The starting design is a nanobody of 126 residues, modelled against a DUF952 domain-containing protein from Nitriliruptor. All structures and effects on binding described here come from computer prediction, not from measurement.

Target sequence: MLVEQPVTPILHIAVATEWEAAGSSYAPPAFTEDGFVHCSAPHQIATVADARFAGREDLVVLTIDSTRLTAPVVWEDLADEGQQFPHVYGPIDRTAVLEARPYRPGPDGRFPRPL

Starting nanobody: QVQLVESGGGPVEAGGSLRLSCAASGRTGGIYMMAWFRQAPGKEREFLSVLFLDNDETSIADSVKGRFTMSRDPAKITVYLQMNGLKPEDTAVYYCAATSYSGGGGGPPRRNGRDWGQGTQVTVSS

Folding the sequences together gives this model.
């Protein structure tokens, strides 16, 4: 069913094989230490990708409907970077993931904005 | 500045129960969530549970789901971790953390500080 109201998705960069191996829910390895899954708004994700995943070609970007998550989504700036990022305090249910698309640098070596 | 004091740790036999407390004091008006972590000897810190103060929502790590429960005192900034069915592998220092908005009532918060307690030791004997 097409949603008539705007839905602002949040995005997560995952290692493709880790996403593919997950069962009904997904969390990256860092979740055990952090207590949350680090996500990004669409305007944030390319910068995050360039800073943290330079040169990686084994990634997917997950498009997540935050209204389908059972875990709390908190916008916060824990790393004191001057902007807030959405953090999901629990594993990501597969039913909340609208799309998983390969995500790799473009010809100039920088990640494109997926949305 | 927020100060966090954990209490309620100690020795306990396997299968037993403990209830940990974490009391927040100082500039507590900006706290919006409190959480429990633990660190066993030689291991990385492990997230256990979080509670959001505005609506009492909680999330519990799968490793302790069904055995540990987080709650709070409705009258003050104090959270609890009820630990049942304790096992020797639960032996660790247990830490409380609080996350606060750093700004006042002005513009949107751009920084979220996280404060940590000193920890309380839980030792589970077999």
């Amino acid at each position: 069913m097409l949603v008539e109201q705007p839905v602002t998705p949040i995005l997560h960069i995952a290692v493709a094989t880790e996403w593919e191996a997950a069962g009904s829910s997904y969390a990256p390895p860092a979740f055990t230490e952090d207590g949350f899954v680090h996500c990004s708004a669409p305007h944030q994700i390319a910068t995050v990708a360039d800073a943290r995943f330079a040169g990686r070609e084994d990634l997917v970007v997950l498009t997540i409907d935050s209204t389908r998550l059972t875990a709390p989504v908190v916008w916060e700036d824990l790393a004191d970077e001057g902007q807030q990022f959405p953090h999901v305090y629990g594993p990501i249910d597969r039913t909340a993931v609208l799309e998983a698309r390969p995500y790799r640098p473009g010809p100039d070596g920088r990640f494109p904005r997926p949305l | 500045q927020v100060q966090l004091v954990e209490s309620g740790g100690g020795p306990v036999e396997a299968g037993g129960s403990l209830r940990l407390s974490c009391a927040a004091s100082g500039r507590t008006g900006g706290i919006y969530m409190m959480a429990w972590f633990r660190q066993a000897p030689g291991k990385e810190r492990e997230f256990l549970s979080v509670l959001f103060l505005d609506n009492d929502e909680t999330s519990i790590a799968d490793s302790v789901k069904g055995r540990f429960t987080m709650s709070r005192d409705p009258a003050k900034i104090t959270v609890y971790l009820q630990m049942n069915g304790l096992k020797p592998e639960d032996t660790a220092v247990y830490y409380c953390a609080a996350t606060s908005y750093s700004g006042g009532g002005g513009g949107p918060p751009r920084r979220n500080g996280r404060d940590w307690g000193q920890g309380t030791q839980v030792t589970v004997s077999s």

Residues are numbered sequentially along each chain, without an antibody numbering scheme. The nanobody's CDR1 and CDR2 cover a patch formed by target P72, V74 and Y89. Binder M33 and V50 lie against Y89, E57 against P72, and F52 against all three. Binder Y32 rests on target V74 and hydrogen bonds to E76, while binder S59 hydrogen bonds to the backbone of target Y89.

From CDR3, R111 forms a salt bridge with target D80, and N112 touches target E76. In the framework, F47 meets target G35 and makes a backbone hydrogen bond with target T32, while E44 sits against the similarly charged target E33. Each trial makes substitutions in the parent, the best design so far.

Problem, trial 1: Binder M33 touches target Y89, F52 spans the P72/V74/Y89 patch, and S59 bonds to the Y89 backbone. What does M33R/F52M/S59Y do?

Solution: It ranks far worse, and the model cannot place it reliably on the target. Adding charge and bulk around target Y89 may disrupt the fit, but the three effects cannot be separated.

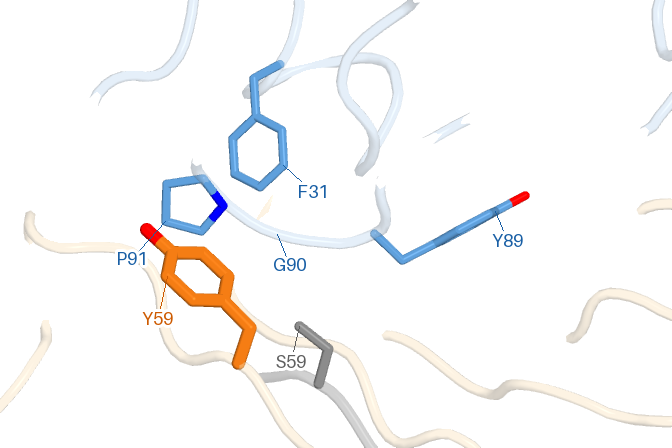
S59Y near target F31, Y89, G90 and P91, with the old side chain in gray, the new one in orange and target residues in blue. Each close-up shows one of several predicted models, with close polar atoms joined by dashes; only those that persist from model to model count as bonds in the text.

Problem, trial 2: Binder M33 lies against target Y89, and E57 against target P72. How does M33V/E57M fare?

Solution: Predicted affinity is much lower, and no dependable complex emerges. The shorter valine might fail to reach target Y89, though E57M could equally be responsible.

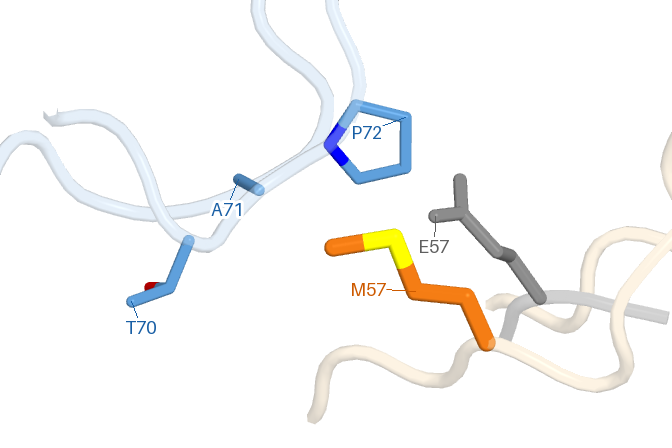
E57M with target T70, A71 and P72.

Problem, trial 3: Binder G30 has no consistent contact with the target, while E57 touches target P72. What follows from G30N/E57Q?

Solution: This variant outperforms the starting design in silico by a wide margin and becomes the parent. N30 makes no lasting contact and Q57 still touches target P72, so the contacts do not explain the gain. Shedding a negative charge may suit this acidic target, or asparagine may restrain CDR1 more than glycine does.

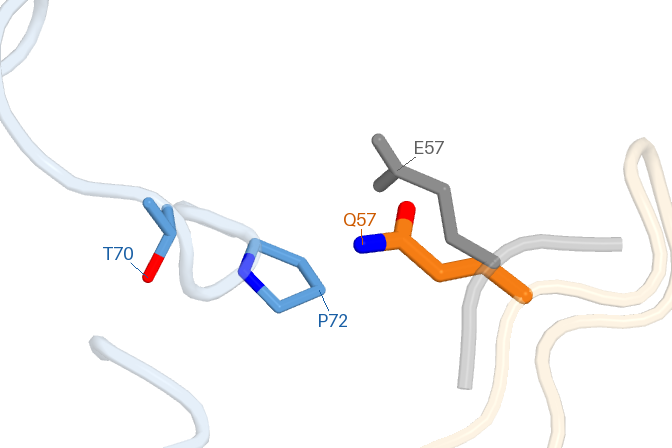
E57Q beside target T70 and P72.

Problem, trial 4: Binder I31 and D54 have no regular partners on the target, and T99 only grazes target E76 and L78. Does I31T/D54S/T99S change anything?

Solution: The combination is predicted to be tolerated, ranking about level with the parent, which stays. T31 and S54 remain uninvolved, and S99 grazes the same residues as threonine, consistent with the unchanged result.

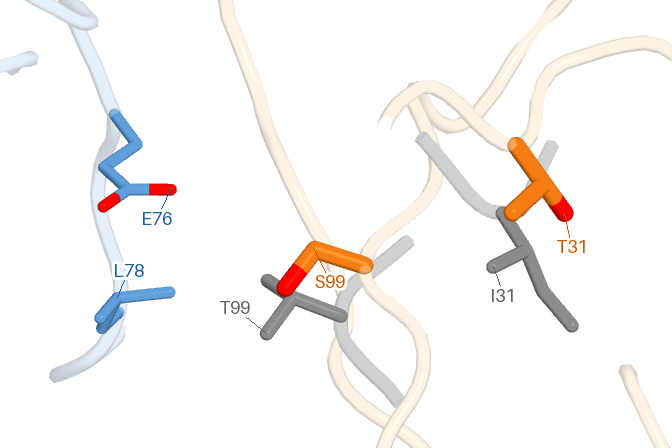
T99S and I31T, shown with target E76 and L78.

Problem, trial 5: Binder Y32 contacts target V74 and hydrogen bonds to E76, Q57 touches target P72, and G113 makes a backbone hydrogen bond with target L78. What is the effect of Y32F/Q57R/G113D?

Solution: The set is predicted to be severely damaging and leaves the binding arrangement uncertain. Phenylalanine lacks tyrosine's hydrogen-bonding hydroxyl, and aspartate adds bulk and negative charge beside an acidic target loop. Either could hurt, as could the longer arginine.

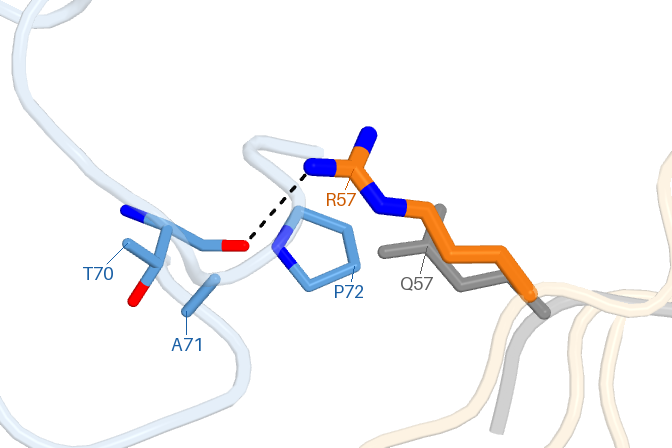
Q57R with target T70, A71 and P72.

Problem, trial 6: Binder T99 sits at the fringe of target E76 and L78. What happens with T99E alone?

Solution: The variant ranks far below the parent. Binder E99 ends up near target E76, the nanobody moves, and binder F47 picks up target F31. Repulsion between the two carboxylates is the likely cause of the drop.

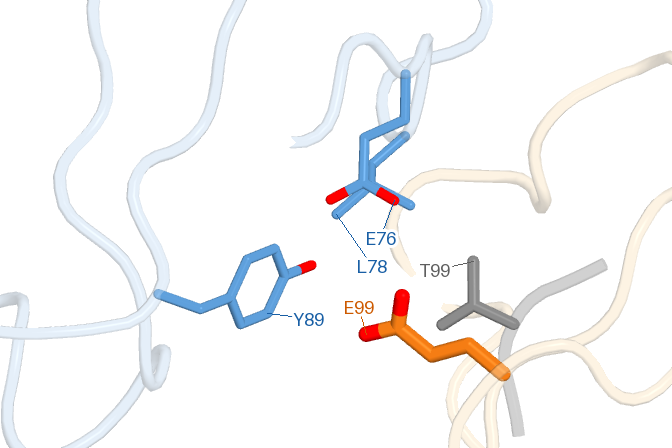
T99E among target E76, L78 and Y89.

Problem, trial 7: In this parent, binder N112 lightly brushes target D34 and L78, and R114 brushes target D34, F36 and Y89. How does N112S/R114Y compare?

Solution: It underperforms badly in silico, with no reliable placement. Losing a positive charge near target D34 may matter, although this trial cannot distinguish the two substitutions.

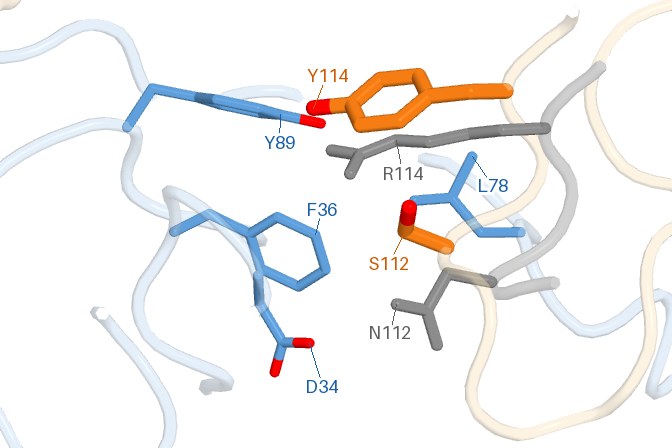
N112S and R114Y with target D34, F36, L78 and Y89.

Problem, trial 8: Binder Y32 engages target V74 and E76, while N112 and R114 make marginal contacts around target D34. What does Y32M/N112V/R114K bring?

Solution: Predicted affinity falls sharply, and the model does not settle on a complex. Lysine retains the charge at 114, but that is not enough in this combination. Methionine cannot replace the tyrosine's hydrogen bond to target E76, which is one possible cause.

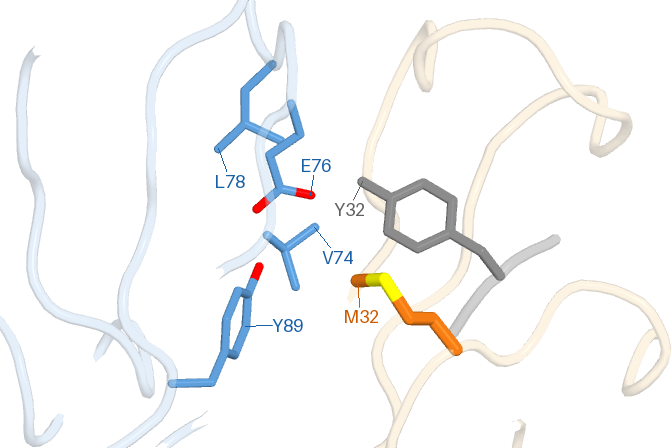
Y32M with target V74, E76, L78 and Y89.

Problem, trial 9: Binder Y32 bonds to target E76, T99 skims E76 and L78, and R114 skims target D34, F36 and Y89. Where does Y32D/T99L/R114Y rank?

Solution: It ranks far worse, and its position on the target is unresolved. Aspartate would put a negative charge near target E76 just as a positive one disappears from 114. That seems a poor match for this surface, though no substitution is tested alone.

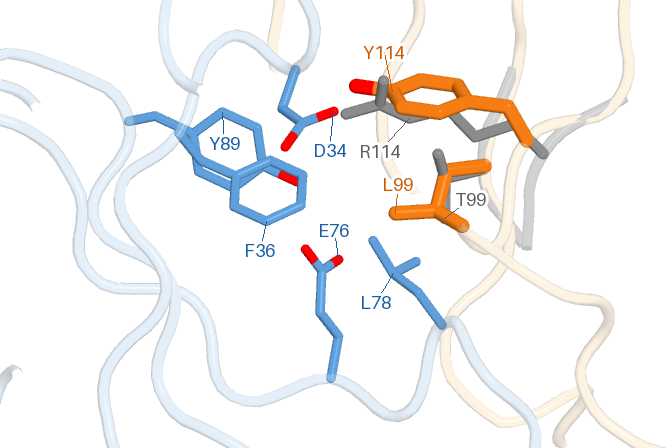
R114Y and T99L, overlaid on the parent's pose, with target D34, F36, E76, L78 and Y89.

Problem, trial 10: Binder F52 covers target P72, V74 and Y89, while G105 and P108 in CDR3 have no steady partners. What comes of F52L/G105R/P108G?

Solution: The trio is predicted to be advantageous and becomes the parent. L52 keeps target P72 and V74 but loses Y89, and neither R105 nor G108 engages the target consistently. Elsewhere, binder E46 gains contact with target T32, binder F47 with target F31, and binder R111 with target D80. A smaller side chain at 52 or an altered CDR3 may let the nanobody settle more closely.

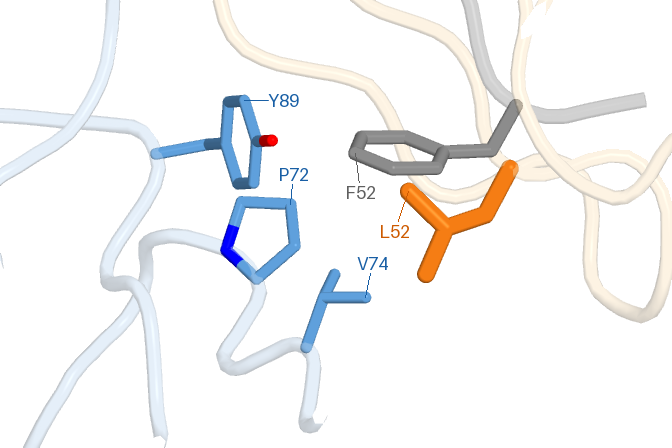
F52L with target P72, V74 and Y89.

Problem, trial 11: Binder M33 rests against target Y89. What does M33L do here?

Solution: Predicted affinity is essentially unchanged, so the parent keeps its methionine. Leucine also touches target Y89, probably because it is similar in size and hydrophobicity. Binder R45 gains contact with target E33 and binder R114 hydrogen bonds to target Y89, without a net benefit.

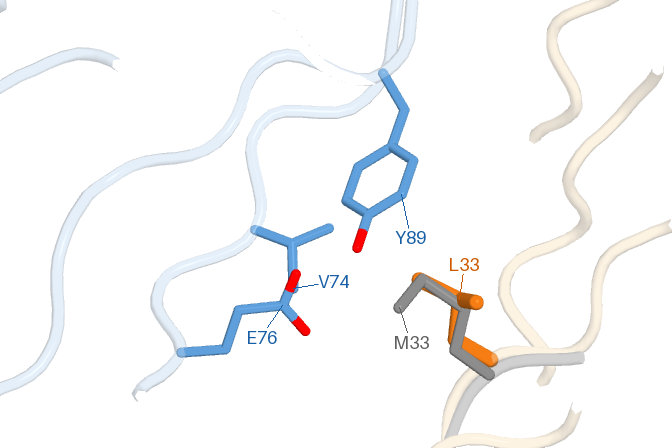
M33L with target V74, E76 and Y89.

Problem, trial 12: Binder S59 touches target P72 and bonds to the Y89 backbone, while R110 has no persistent contact. How does S59R/R110S perform?

Solution: The pair is predicted to be highly damaging, and no trustworthy arrangement is found. Like tyrosine in trial 1, arginine may be too large for the serine's niche, but both results involve other substitutions.

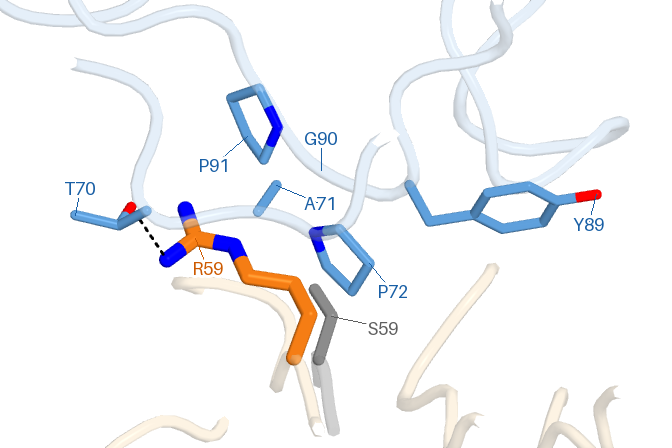
S59R with target T70 to P72 and Y89 to P91.

Problem, trial 13: Binder L52 lies on target P72 and V74. What is the result of L52W?

Solution: This single substitution ranks much worse and leaves the model unsure where the nanobody sits. Since phenylalanine and leucine both fit here, tryptophan's double ring probably exceeds the available space.

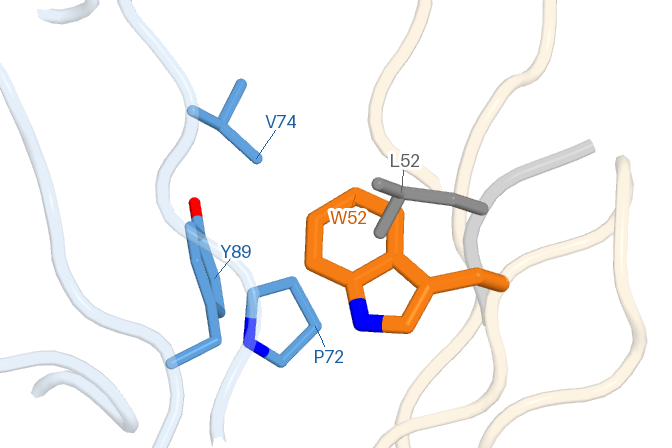
L52W with target P72, V74 and Y89.

Problem, trial 14: Binder V50 contacts target Y89, and T99 grazes target E76 and L78. What about V50T/T99S?

Solution: It greatly underperforms the parent in silico. T50 still meets target Y89, while S99 grazes only E76. Binder N112 gains a hydrogen bond to the target D77 backbone and R114 one to target Y89, but R111 no longer lies against target D80. Because T99S was tolerated in trial 4, suspicion falls on the polar hydroxyl at 50, although that trial had a different parent and companions.

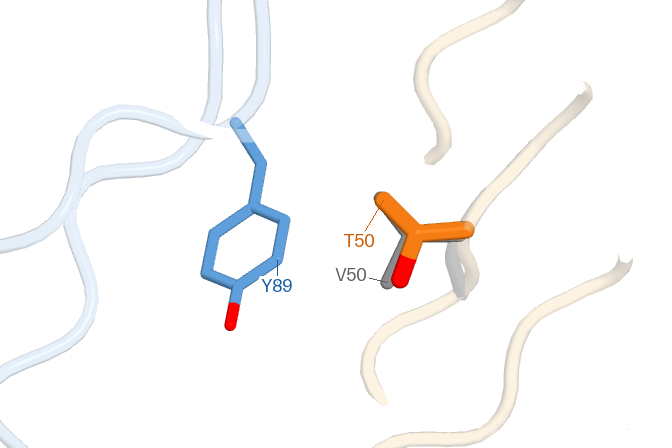
V50T beside target Y89.

Problem, trial 15: Binder T99 still lightly touches target E76 and L78. How does T99E behave in the present parent?

Solution: Once again, predicted affinity is far lower. Binder E99 approaches target E76, the nanobody is displaced, and binder R111 loses its contact and salt bridge with target D80. The same result in two parents strengthens the case for charge repulsion.

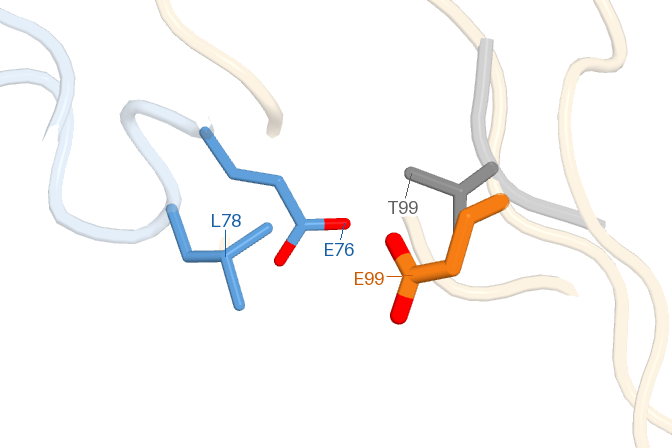
T99E with target E76 and L78.

Problem, trial 16: Binder N112 now lies against target E76. What does N112S do by itself?

Solution: The variant ranks better and becomes the parent. S112 forms a backbone-to-backbone hydrogen bond with target D77, and the backbone of binder R110 bonds to target Q84. The smaller side chain may let CDR3 draw closer to the target loop. This also points to R114Y as the likelier problem in trial 7, though the parents differ.

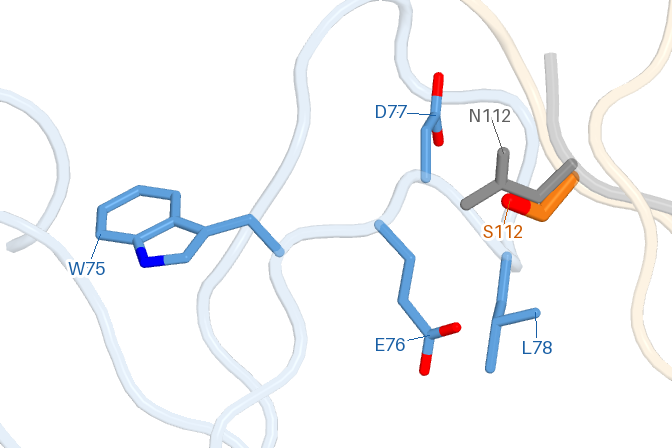
N112S with target W75, E76, D77 and L78.

Problem, trial 17: Binder M33 remains against target Y89. Does M33L act differently with S112 present?

Solution: It is again predicted to be tolerated, with no clear gain, and the parent is retained. L33 preserves the contact with target Y89, and binder R114 again hydrogen bonds to that tyrosine. The two hydrophobic side chains appear interchangeable here.

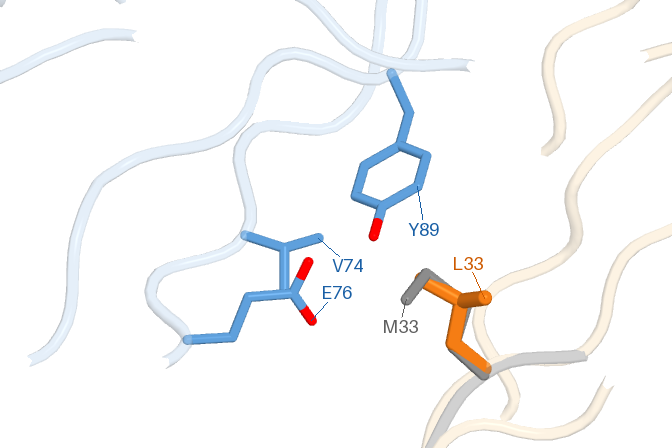
M33L alongside target V74, E76 and Y89.

The best design overall comes from trial 16 and carries G30N/F52L/E57Q/G105R/P108G/N112S. It ranks far better than the starting design, and its interface is predicted with confidence.

Final nanobody: QVQLVESGGGPVEAGGSLRLSCAASGRTGNIYMMAWFRQAPGKEREFLSVLLLDNDQTSIADSVKGRFTMSRDPAKITVYLQMNGLKPEDTAVYYCAATSYSGGRGGGPRRSGRDWGQGTQVTVSS

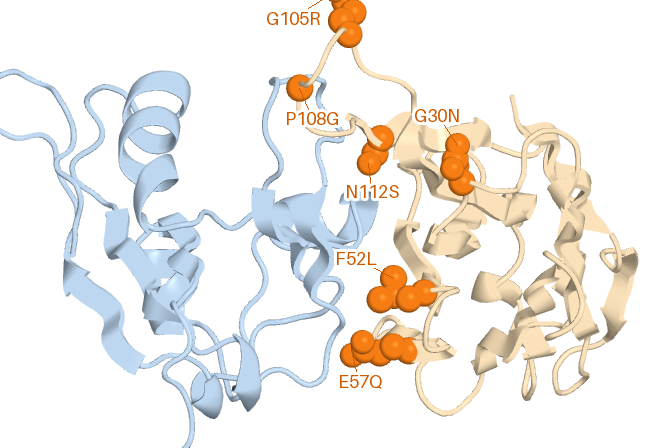
The whole final complex, with the target in pale blue, the binder in pale orange and side chains that differ from the start as orange spheres.

For this target, the predictions favor moderately sized hydrophobic side chains over its P72/V74/Y89 patch: methionine or leucine at binder position 33, valine at 50 and leucine at 52. Alongside them, binder Y32 bonds to target E76, Q57 touches target P72 and bonds to the T70 backbone, and the small S59 bonds to the target Y89 backbone. Framework F47 holds the other side, at target F31, T32 and G35.

In CDR3, the favored arrangement has R111 paired with target D80, a small serine at 112, and backbone hydrogen bonds to target D77 and Q84. Position 99 is best kept small and uncharged.

The clearest things to avoid are glutamate at binder position 99, next to target E76, and tryptophan at 52. The predictions also caution against a polar residue at 50, a bulky one at 59, and replacing Y32 or R114, although those changes were only tested in combination with others.